The target is a co-chaperone DjlA N-terminal domain-containing protein from Bacteroidales.

Target sequence: MEELTHDAKIAVLRILNDIINADNIVKDIEVENMNEIARSFELADNYMDEVNNLVTLQALSIVRALSIDLKEKIAQMMGKMIVIDEDINYNEVKLYNAVCESCNIERDFNVEDYPGLTFSGPFVNPEDLMNII

Starting antibody Fv, numbered sequentially along each chain: VH: QVQLVQSGAEVKKPGASVKVSCKASGYTFTDYNINWVRQAPGQGLEWMGDIFLLIGLTQYDKKFQGRVTMTRDTSISTAYMELSRLRSDDTAVYYCARMTTLRRREERGYVWGQGTTVTVSS VL: DIQMTQSPSFLSASVGDRVTITCRASQGIRDYLAWYQQKPEKAPKRLIYAASNLLSGVPSRFSGSGSGTEFTLTISSLQPEDFATYYCQQRGNDPWTFGQGTKLEIK

Computed backbone of the complex, before any changes:
């Protein structure tokens, strides 16, 4: 990963946290993934204090300003968070697409980017996901 | 049918402000950015900034930072661009456009307003 | 800012000709490039997104190619309605910048 500033690391984690809270159902595997990312960012164990204190609008502004390469990696991180339990959530997909639109990331969510997983939920068919948008 | 309809032409003096409106129809207004682009007479296209309509997140080209304000009223599906401290070189056609879209909507989602001519003269 | 340089700025061609318009970015932008057509007194119309993908309703005589810093728009056989000004636009980094335009005229 290209080097991120501290503020950018917190902004990424804020966005990921918003995704996993999109319908107020937070799963243990999603929290574990957040913690793994925080460790790879070399953040302290109490990183969520800064994450909770950063406003979503500020986080989006920070991510929007990043390089193309970093934005693509952030989109991959968001997508992994959505698919990590193999259950595709509508509200998480809507938020993924909203982040990409607001941050000028030319992507939309596509289950075909995550081969080797068996998905459940309302949006396992790529054509069904296309109909949401 | 997706449409963006802009307010009418404006004539302004140097130092004044102008506020151009852009009313959207035929789609879910808050799901998309609205971009503002201008074109001076005989010149090319110049991106000014955009706004993500759901939460009002804005980005401005630094050329306009401090003089431009982009807002929206989601209740009437309308975006606004206000440019202050006008100069004669701000004379241009101002367009609103939906340019940033999800990949699937590229076929239906690329729409520009008709343009609003703003003339700044003393 | 990423500068976009189009060439030529002006092109004169006949109906039936094959024409190529080039766009160069000052930094790598992957395939984050769009092509637009603008006729006098009209808003621009997008033809191509992501460097090479035609929008629905755009005639197949238009094609785009390139990635990184070098991009081309090709019209394989000019038609009377193709005489217009063409712009590239990068969408990789703020501010989004347009090329200066290529005016295509009938000769």
């Amino acid at each position: 990963m290209e080097e991120l500033t501290h503020d950018a690391k917190i902004a990424v984690l804020r966005i990921l946290n918003d995704i996993i809270n999109a319908d107020n159902i937070v799963k243990d595997i999603e929290v574990e993934n957040m913690n793994e990312i925080a460790r790879s960012f070399e953040l302290a164990d109490n990183y969520m204090d800064e994450v909770n204190n950063l406003v979503t609008l500020q986080a989006l502004s920070i991510v929007r300003a990043l390089s193309i390469d970093l934005k693509e990696k952030i989109a991959q991180m968001m997508g992994k968070m959505i698919v990590i339990d193999e259950d595709i959530n509508y509200n998480e997909v809507k938020l993924y697409n909203a982040v990409c639109e607001s941050c000028n990331i030319e992507r939309d969510f596509n289950v075909e980017d995550y081969p080797g997983l068996t998905f459940s939920g309302p949006f396992v068919n790529p054509e069904d996901l296309m109909n949401i948008i | 049918q997706v449409q963006l309809v802009q307010s009418g032409a404006e004539v302004k003096k140097p130092g004044a402000s102008v506020k151009v409106s852009c009313k959207a129809s035929g789609y879910t207004f808050t799901d998309y950015n609205i971009n503002w682009v201008r074109q001076a007479p005989g010149q090319g296209l110049e991106w000014m900034g955009d706004i993500f309509l759901l939460i009002g997140l804005t980005q401005y080209d630094k050329k306009f930072q401090g003089r431009v304000t982009m807002t929206r009223d989601t209740s009437i599906s309308t975006a606004y661009m206000e440019l202050s401290r006008l100069r004669s070189d701000d004379t241009a056609v101002y367009y609103c456009a939906r340019m940033t879209t999800l990949r699937r909507r590229e076929e239906r989602g690329y729409v520009w307003g008709q343009g609003t001519t703003v003339t700044v003269s003393s | 800012d990423i500068q976009m340089t189009q060439s030529p700025s002006f092109l004169s061609a006949s109906v039936g000709d094959r024409v190529t318009i080039t766009c160069r970015a000052s930094q790598g932008i992957r395939d984050y490039l769009a092509w637009y057509q603008q006729k006098p007194e009209k808003a621009p119309k997008r033809l191509i997104y992501a460097a090479s993908n035609l929008l629905s309703g755009v005639p197949s005589r238009f094609s785009g190619s390139g990635s990184g810093t070098e991009f081309t728009l090709t019209i394989s056989s000019l038609q009377p309605e193709d005489f217009a000004t063409y712009y590239c636009q990068q969408r990789g980094n703020d501010p989004w910048t347009f090329g200066q335009g290529t005016k295509l005229e009938i000769k």

Every structure we discuss, and every gain, loss or tie, is computed rather than measured.

## Step 1: heavy L102V, light I29Y

With heavy L102V and light I29Y in place, predicted binding falls. Originally, heavy Leu102 rests against target Asp108, and light Ile29 grazes target Ile68. The variant cannot be placed reliably, so contacts can't explain the drop. The start remains our working design.

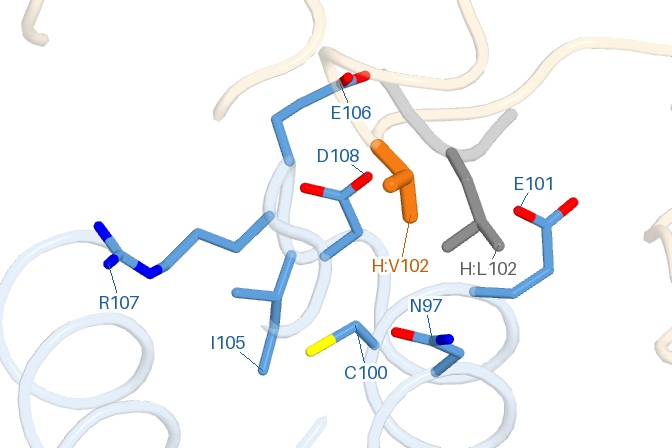
Heavy L102V is overlaid on the earlier pose, with the old side chain gray, the new one orange, and target residues, including Asp108, blue. Here and below, any dashes link polar atoms that lie close in one sampled model; only those that persist from model to model count as bonds in the text.

## Step 2: heavy T100L

Honestly, the heavy T100L mutant looks like a setback in the prediction. Heavy Thr100, in CDR-H3, sits against target Glu101. A larger, greasier leucine may suit that charged neighbor poorly, but without a trustworthy pose, that's a guess. We keep threonine.

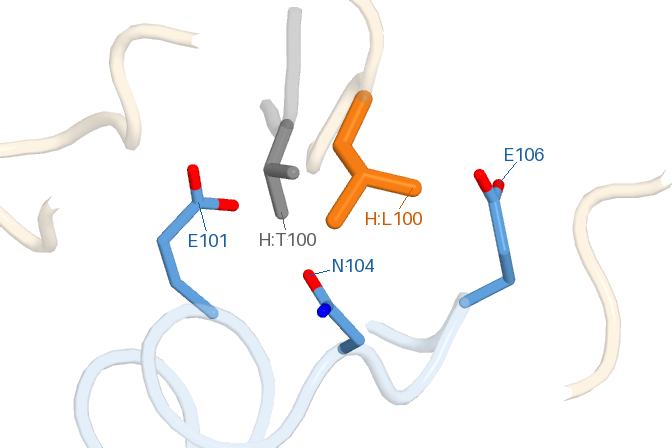
Heavy T100L is shown with target Glu101, Asn104 and Glu106.

## Step 3: heavy L102Q

Next is heavy L102Q, and its predicted effect on binding is strongly favorable. Where leucine pressed against target Asp108, glutamine only brushes target Asn97, Glu101 and Asp108. The gains come next door: heavy Thr100 hydrogen-bonds to target Glu101, and heavy Thr101 settles against target Cys100 and Glu101. Plausibly, a flexible polar side chain suits this acidic patch and lets the loop seat better. We carry it forward.

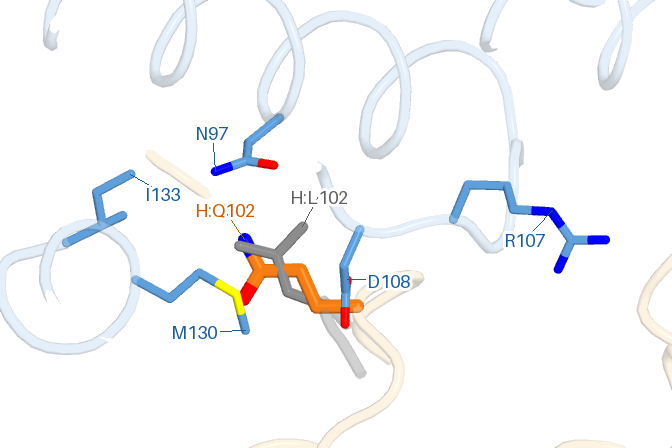
Heavy L102Q appears with target Asn97, Arg107 and Asp108.

## Step 4: heavy R103K, light Y32H

Here heavy R103K and light Y32H lower predicted binding. Heavy Arg103 holds target Glu106 through a salt bridge, packing and a hydrogen bond; lysine keeps only the backbone bond to target Asp108. In CDR-L1, histidine touches target Glu106 but gives up tyrosine's contact with target Ile68 and hydrogen bond to Glu72. Either loss could matter, and we adopt neither swap.

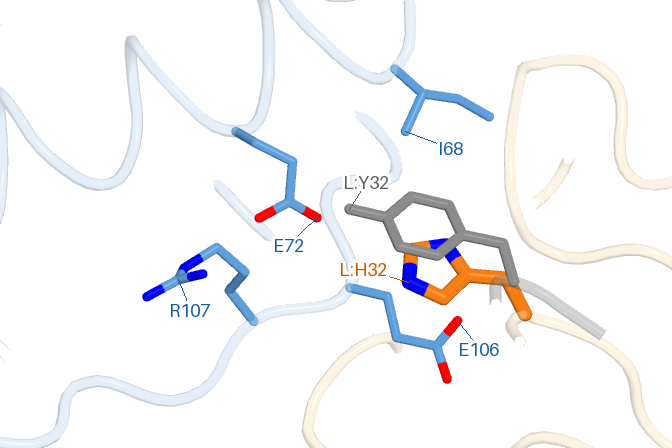
Light Y32H is shown with target Ile68, Glu72 and Glu106.

## Step 5: heavy N33S, heavy T101G

With heavy N33S and T101G, modelled binding weakens. Serine, in CDR-H1, still engages target Glu101, though it loses asparagine's bond to that residue's backbone. Glycine sheds all of heavy Thr101's contacts with target Cys100, Glu101, Asn104 and Ile105, and may loosen the loop. We can't divide the blame, and the working design stands.

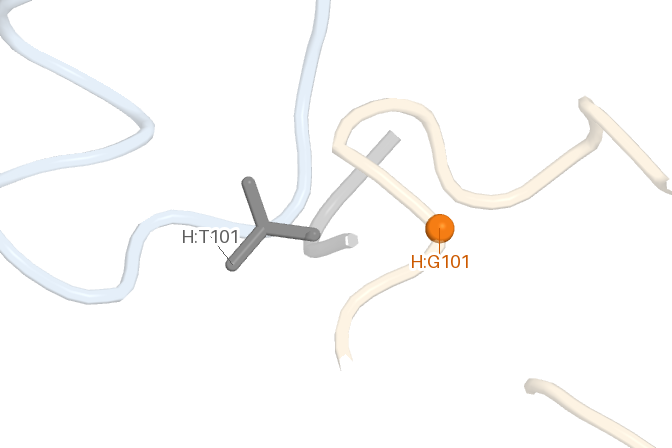
Heavy T101G is shown with the old binder overlaid on the new pose and no target residue close enough to draw.

## Step 6: heavy L57F, light R91I

The calculation places heavy L57F with light R91I above the working design. In CDR-H2, heavy Leu57 reached only the target's own Leu57. Phenylalanine also reaches target Leu60, Ser61, Arg64 and Ser102. Meanwhile, light Ile91 makes no lasting contact, where arginine had a salt bridge to target Glu106, and heavy Gln102 gains a bond to target Ile105's backbone. The ring's broad coverage of this helical surface is a tempting explanation, but neither swap is tested alone. We keep both.

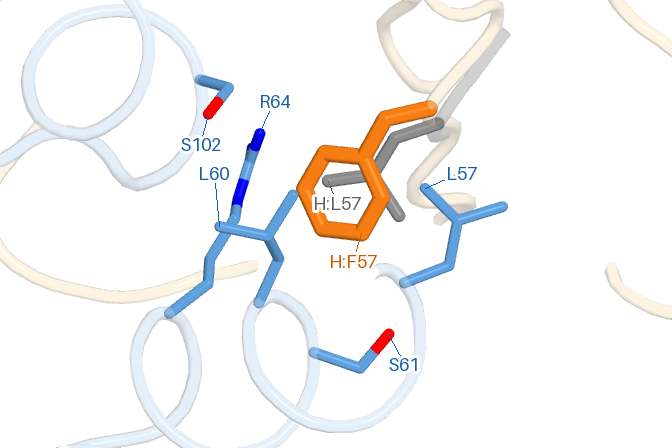
Heavy L57F appears among target Leu57, Leu60, Ser61, Arg64 and Ser102.

## Step 7: heavy M99F, heavy T101G

With heavy M99F and T101G in place, predicted binding falls. Phenylalanine loses methionine's faint touch on target Glu101, and glycine loses threonine's contact with target Asn104. Hydrogen bonds from heavy Thr100 and Gln102 disappear too, though some contacts form elsewhere. Glycine again looks suspect, but again it has company. We leave both out.

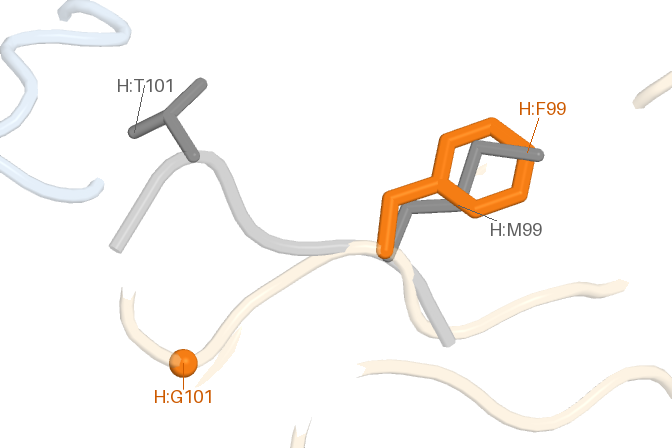
Heavy T101G and M99F are shown with the old binder overlaid on the new pose and no target residue within drawing range.

## Step 8: heavy Q102Y

Honestly, the heavy Q102Y mutant looks like a move backward for predicted binding. By now, glutamine hydrogen-bonds to the backbone of target Ile105 and Arg107. Tyrosine still leans on target Glu106 but makes neither bond. Since glutamine also beat leucine, this position seems to reward a well-placed amide over hydrophobic bulk. Glutamine stays.

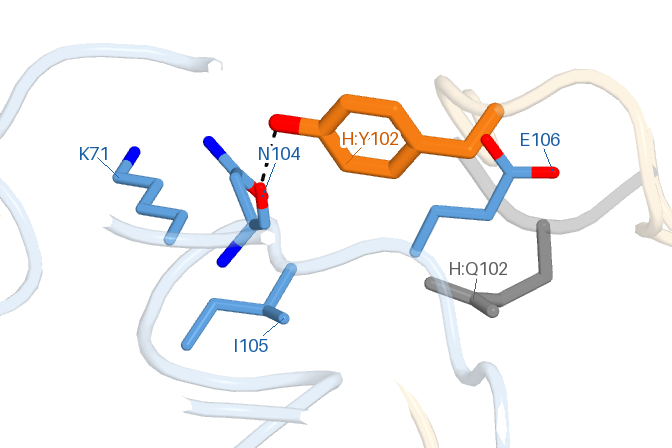
Heavy Q102Y appears with target Asn104, Ile105 and Glu106, the old binder overlaid on the new pose.

## Step 9: light L55A

For light L55A, the computed effect on binding is favorable. Neither leucine nor alanine at this CDR-L2 position makes sustained contact with the target. Elsewhere, heavy Arg105 trades a salt bridge with target Glu101 for a hydrogen bond to target Met130's backbone. The effect may be indirect; the contacts don't really explain it. Alanine joins the working design.

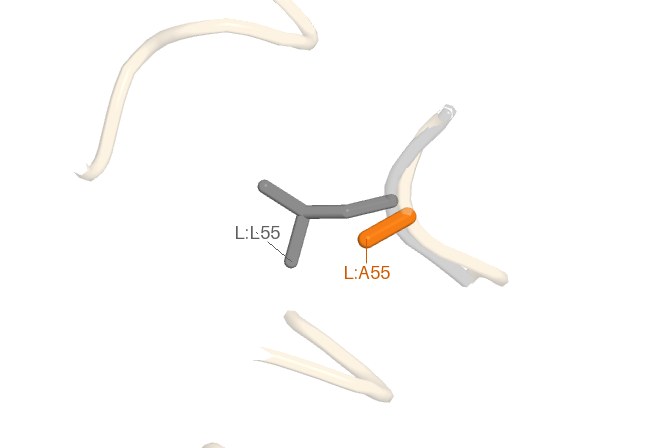
Light L55A is shown with no target residue near enough to draw.

## Step 10: heavy I55A, light D94N

Here heavy I55A and light D94N sharply lower predicted binding. Alanine hardly reaches target Leu57, which isoleucine nestled against. In CDR-L3, neutral asparagine loses aspartate's salt bridge to target Arg64 and only skims it. Weakening a hydrophobic contact and a charge pair together probably explains the large drop, though their shares are unknown. Neither swap stays.

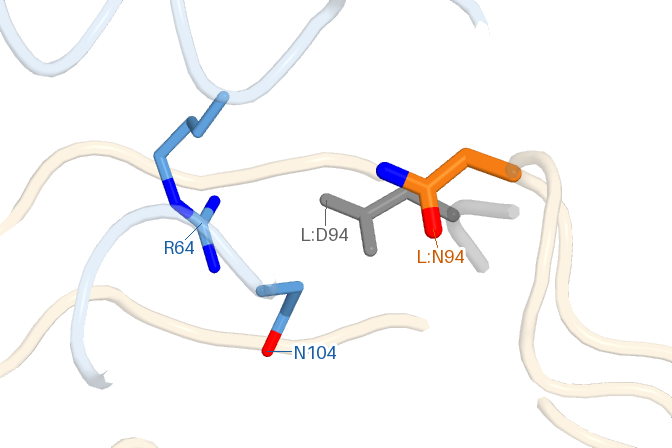
Light D94N is shown with target Arg64 and Asn104.

## Step 11: heavy Y32R, heavy F52Y

With heavy Y32R and F52Y, binding is expected to weaken. Locally, little changes: heavy position 32 still grazes target Glu101, and the ring at 52 still covers target Ala98, Glu101 and Ser102. Farther off, heavy Phe57 loses target Arg64, and heavy Arg104 loses its bond to target Ile133. The cause is unclear, and we keep the working design.

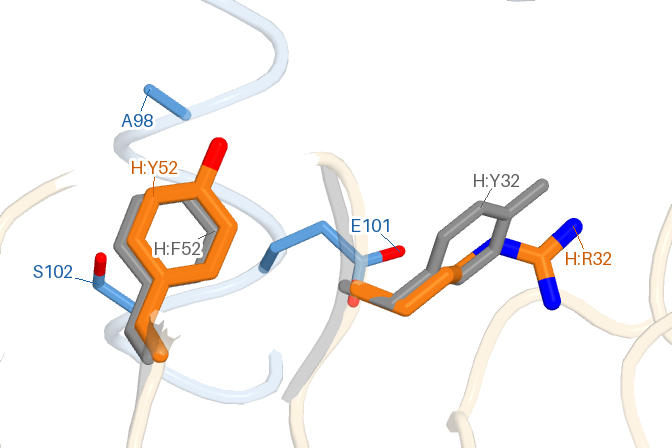
Heavy F52Y and Y32R appear with target Ala98, Glu101 and Ser102.

## Step 12: heavy L53P, heavy R105H

The prediction puts heavy L53P with R105H ahead of the working design. Proline, like the leucine before it, has no stable target contact. Histidine gives up arginine's bonds to the backbone of target Met130 and Ile133. But CDR-H1 gains: heavy Tyr32 settles onto target Glu101, and heavy Asn33 adds hydrogen bonds to target Glu101 and Asn104. A likely repulsion between heavy Arg104 and target Arg107 also disappears. Either swap might be repositioning the loops, and both go forward.

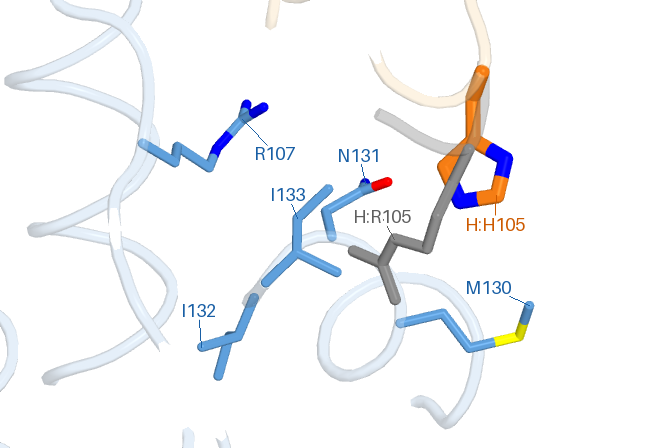
Heavy R105H is shown with target Arg107, Met130, Asn131 and Ile133.

## Step 13: light Y32K

With light Y32K in place, predicted binding stays about level. Lysine still lies against target Ile68 and replaces tyrosine's hydrogen bond to target Glu106 with a salt bridge. Heavy Arg104 gains bridges to target Glu112 and Asp113, while heavy Arg103 loses its packing against target Glu106. Extra charge pairs apparently needn't bring a net gain. We keep tyrosine.

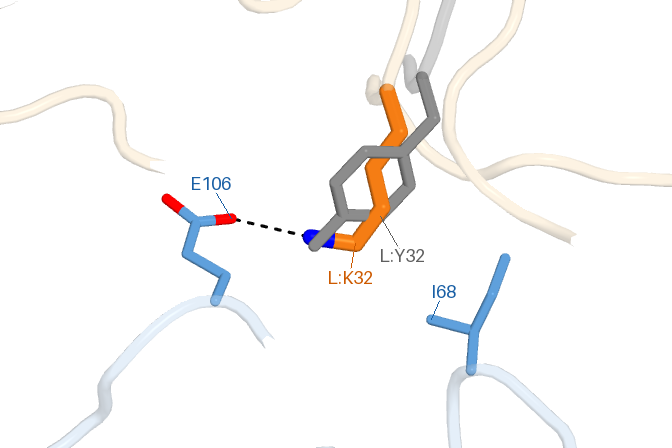
Light Y32K appears with target Ile68 and Glu106.

## Step 14: heavy N33S

Honestly, heavy N33S on its own looks like a loss in the model. Asparagine links target Glu101's backbone and target Asn104. Serine still bonds to Glu101 but loses both those links, perhaps because it is shorter. Heavy Tyr32, Phe52 and Ile55 lose packing as well. Asparagine stays.

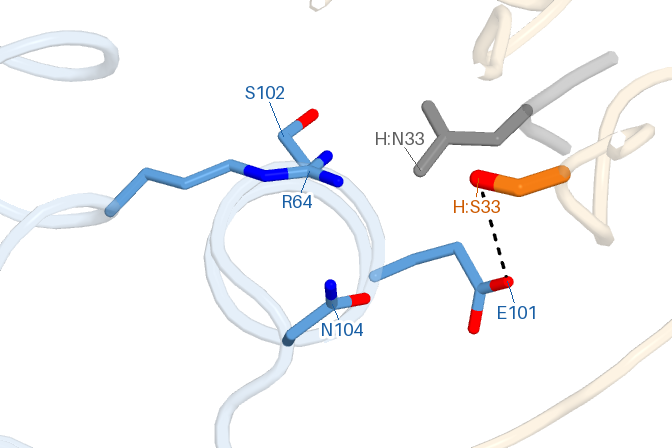
Heavy N33S is shown with target Glu101, Ser102 and Asn104.

## What the target wants

Our best design is the one from step 12, predicted to bind far better than the start. It carries heavy L53P, L57F, L102Q and R105H, plus light L55A and R91I.

Final sequence: VH: QVQLVQSGAEVKKPGASVKVSCKASGYTFTDYNINWVRQAPGQGLEWMGDIFPLIGFTQYDKKFQGRVTMTRDTSISTAYMELSRLRSDDTAVYYCARMTTQRRHEERGYVWGQGTTVTVSS VL: DIQMTQSPSFLSASVGDRVTITCRASQGIRDYLAWYQQKPEKAPKRLIYAASNLASGVPSRFSGSGSGTEFTLTISSLQPEDFATYYCQQIGNDPWTFGQGTKLEIK

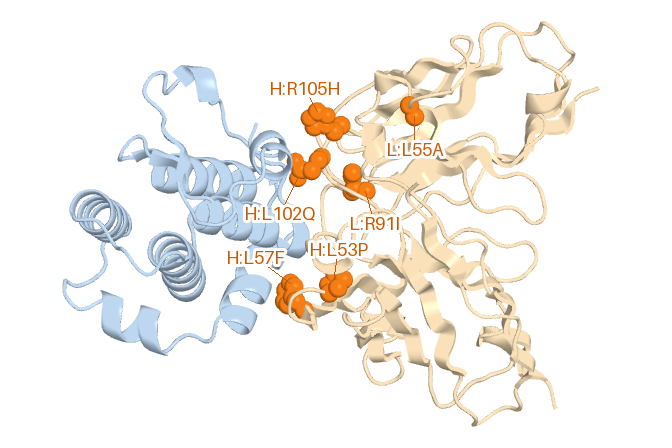
The final complex shows the target in pale blue and the binder in pale orange, with side chains changed from the start as orange spheres.

So what do the predictions favor? Along the target's stretch from Glu101 to Arg107, they favor polar side chains with the right reach. The clearest cases are heavy Gln102 and Asn33, amides that bond to the target's backbone. Heavy Thr100 is preferred over leucine, and heavy Arg103 supplies a salt bridge to target Glu106.

On the helices, they favor hydrophobic cover from heavy Phe52, Ile55 and Phe57, and an acid at light 94 facing target Arg64, though this evidence comes from paired swaps. Light position 32 accepts tyrosine or lysine, each spanning target Ile68 and Glu106.

Finally, they argue against leucine or tyrosine at heavy 102 and serine at heavy 33. More tentatively, they discourage glycine at heavy 101, trimming heavy Ile55 and neutralizing light Asp94.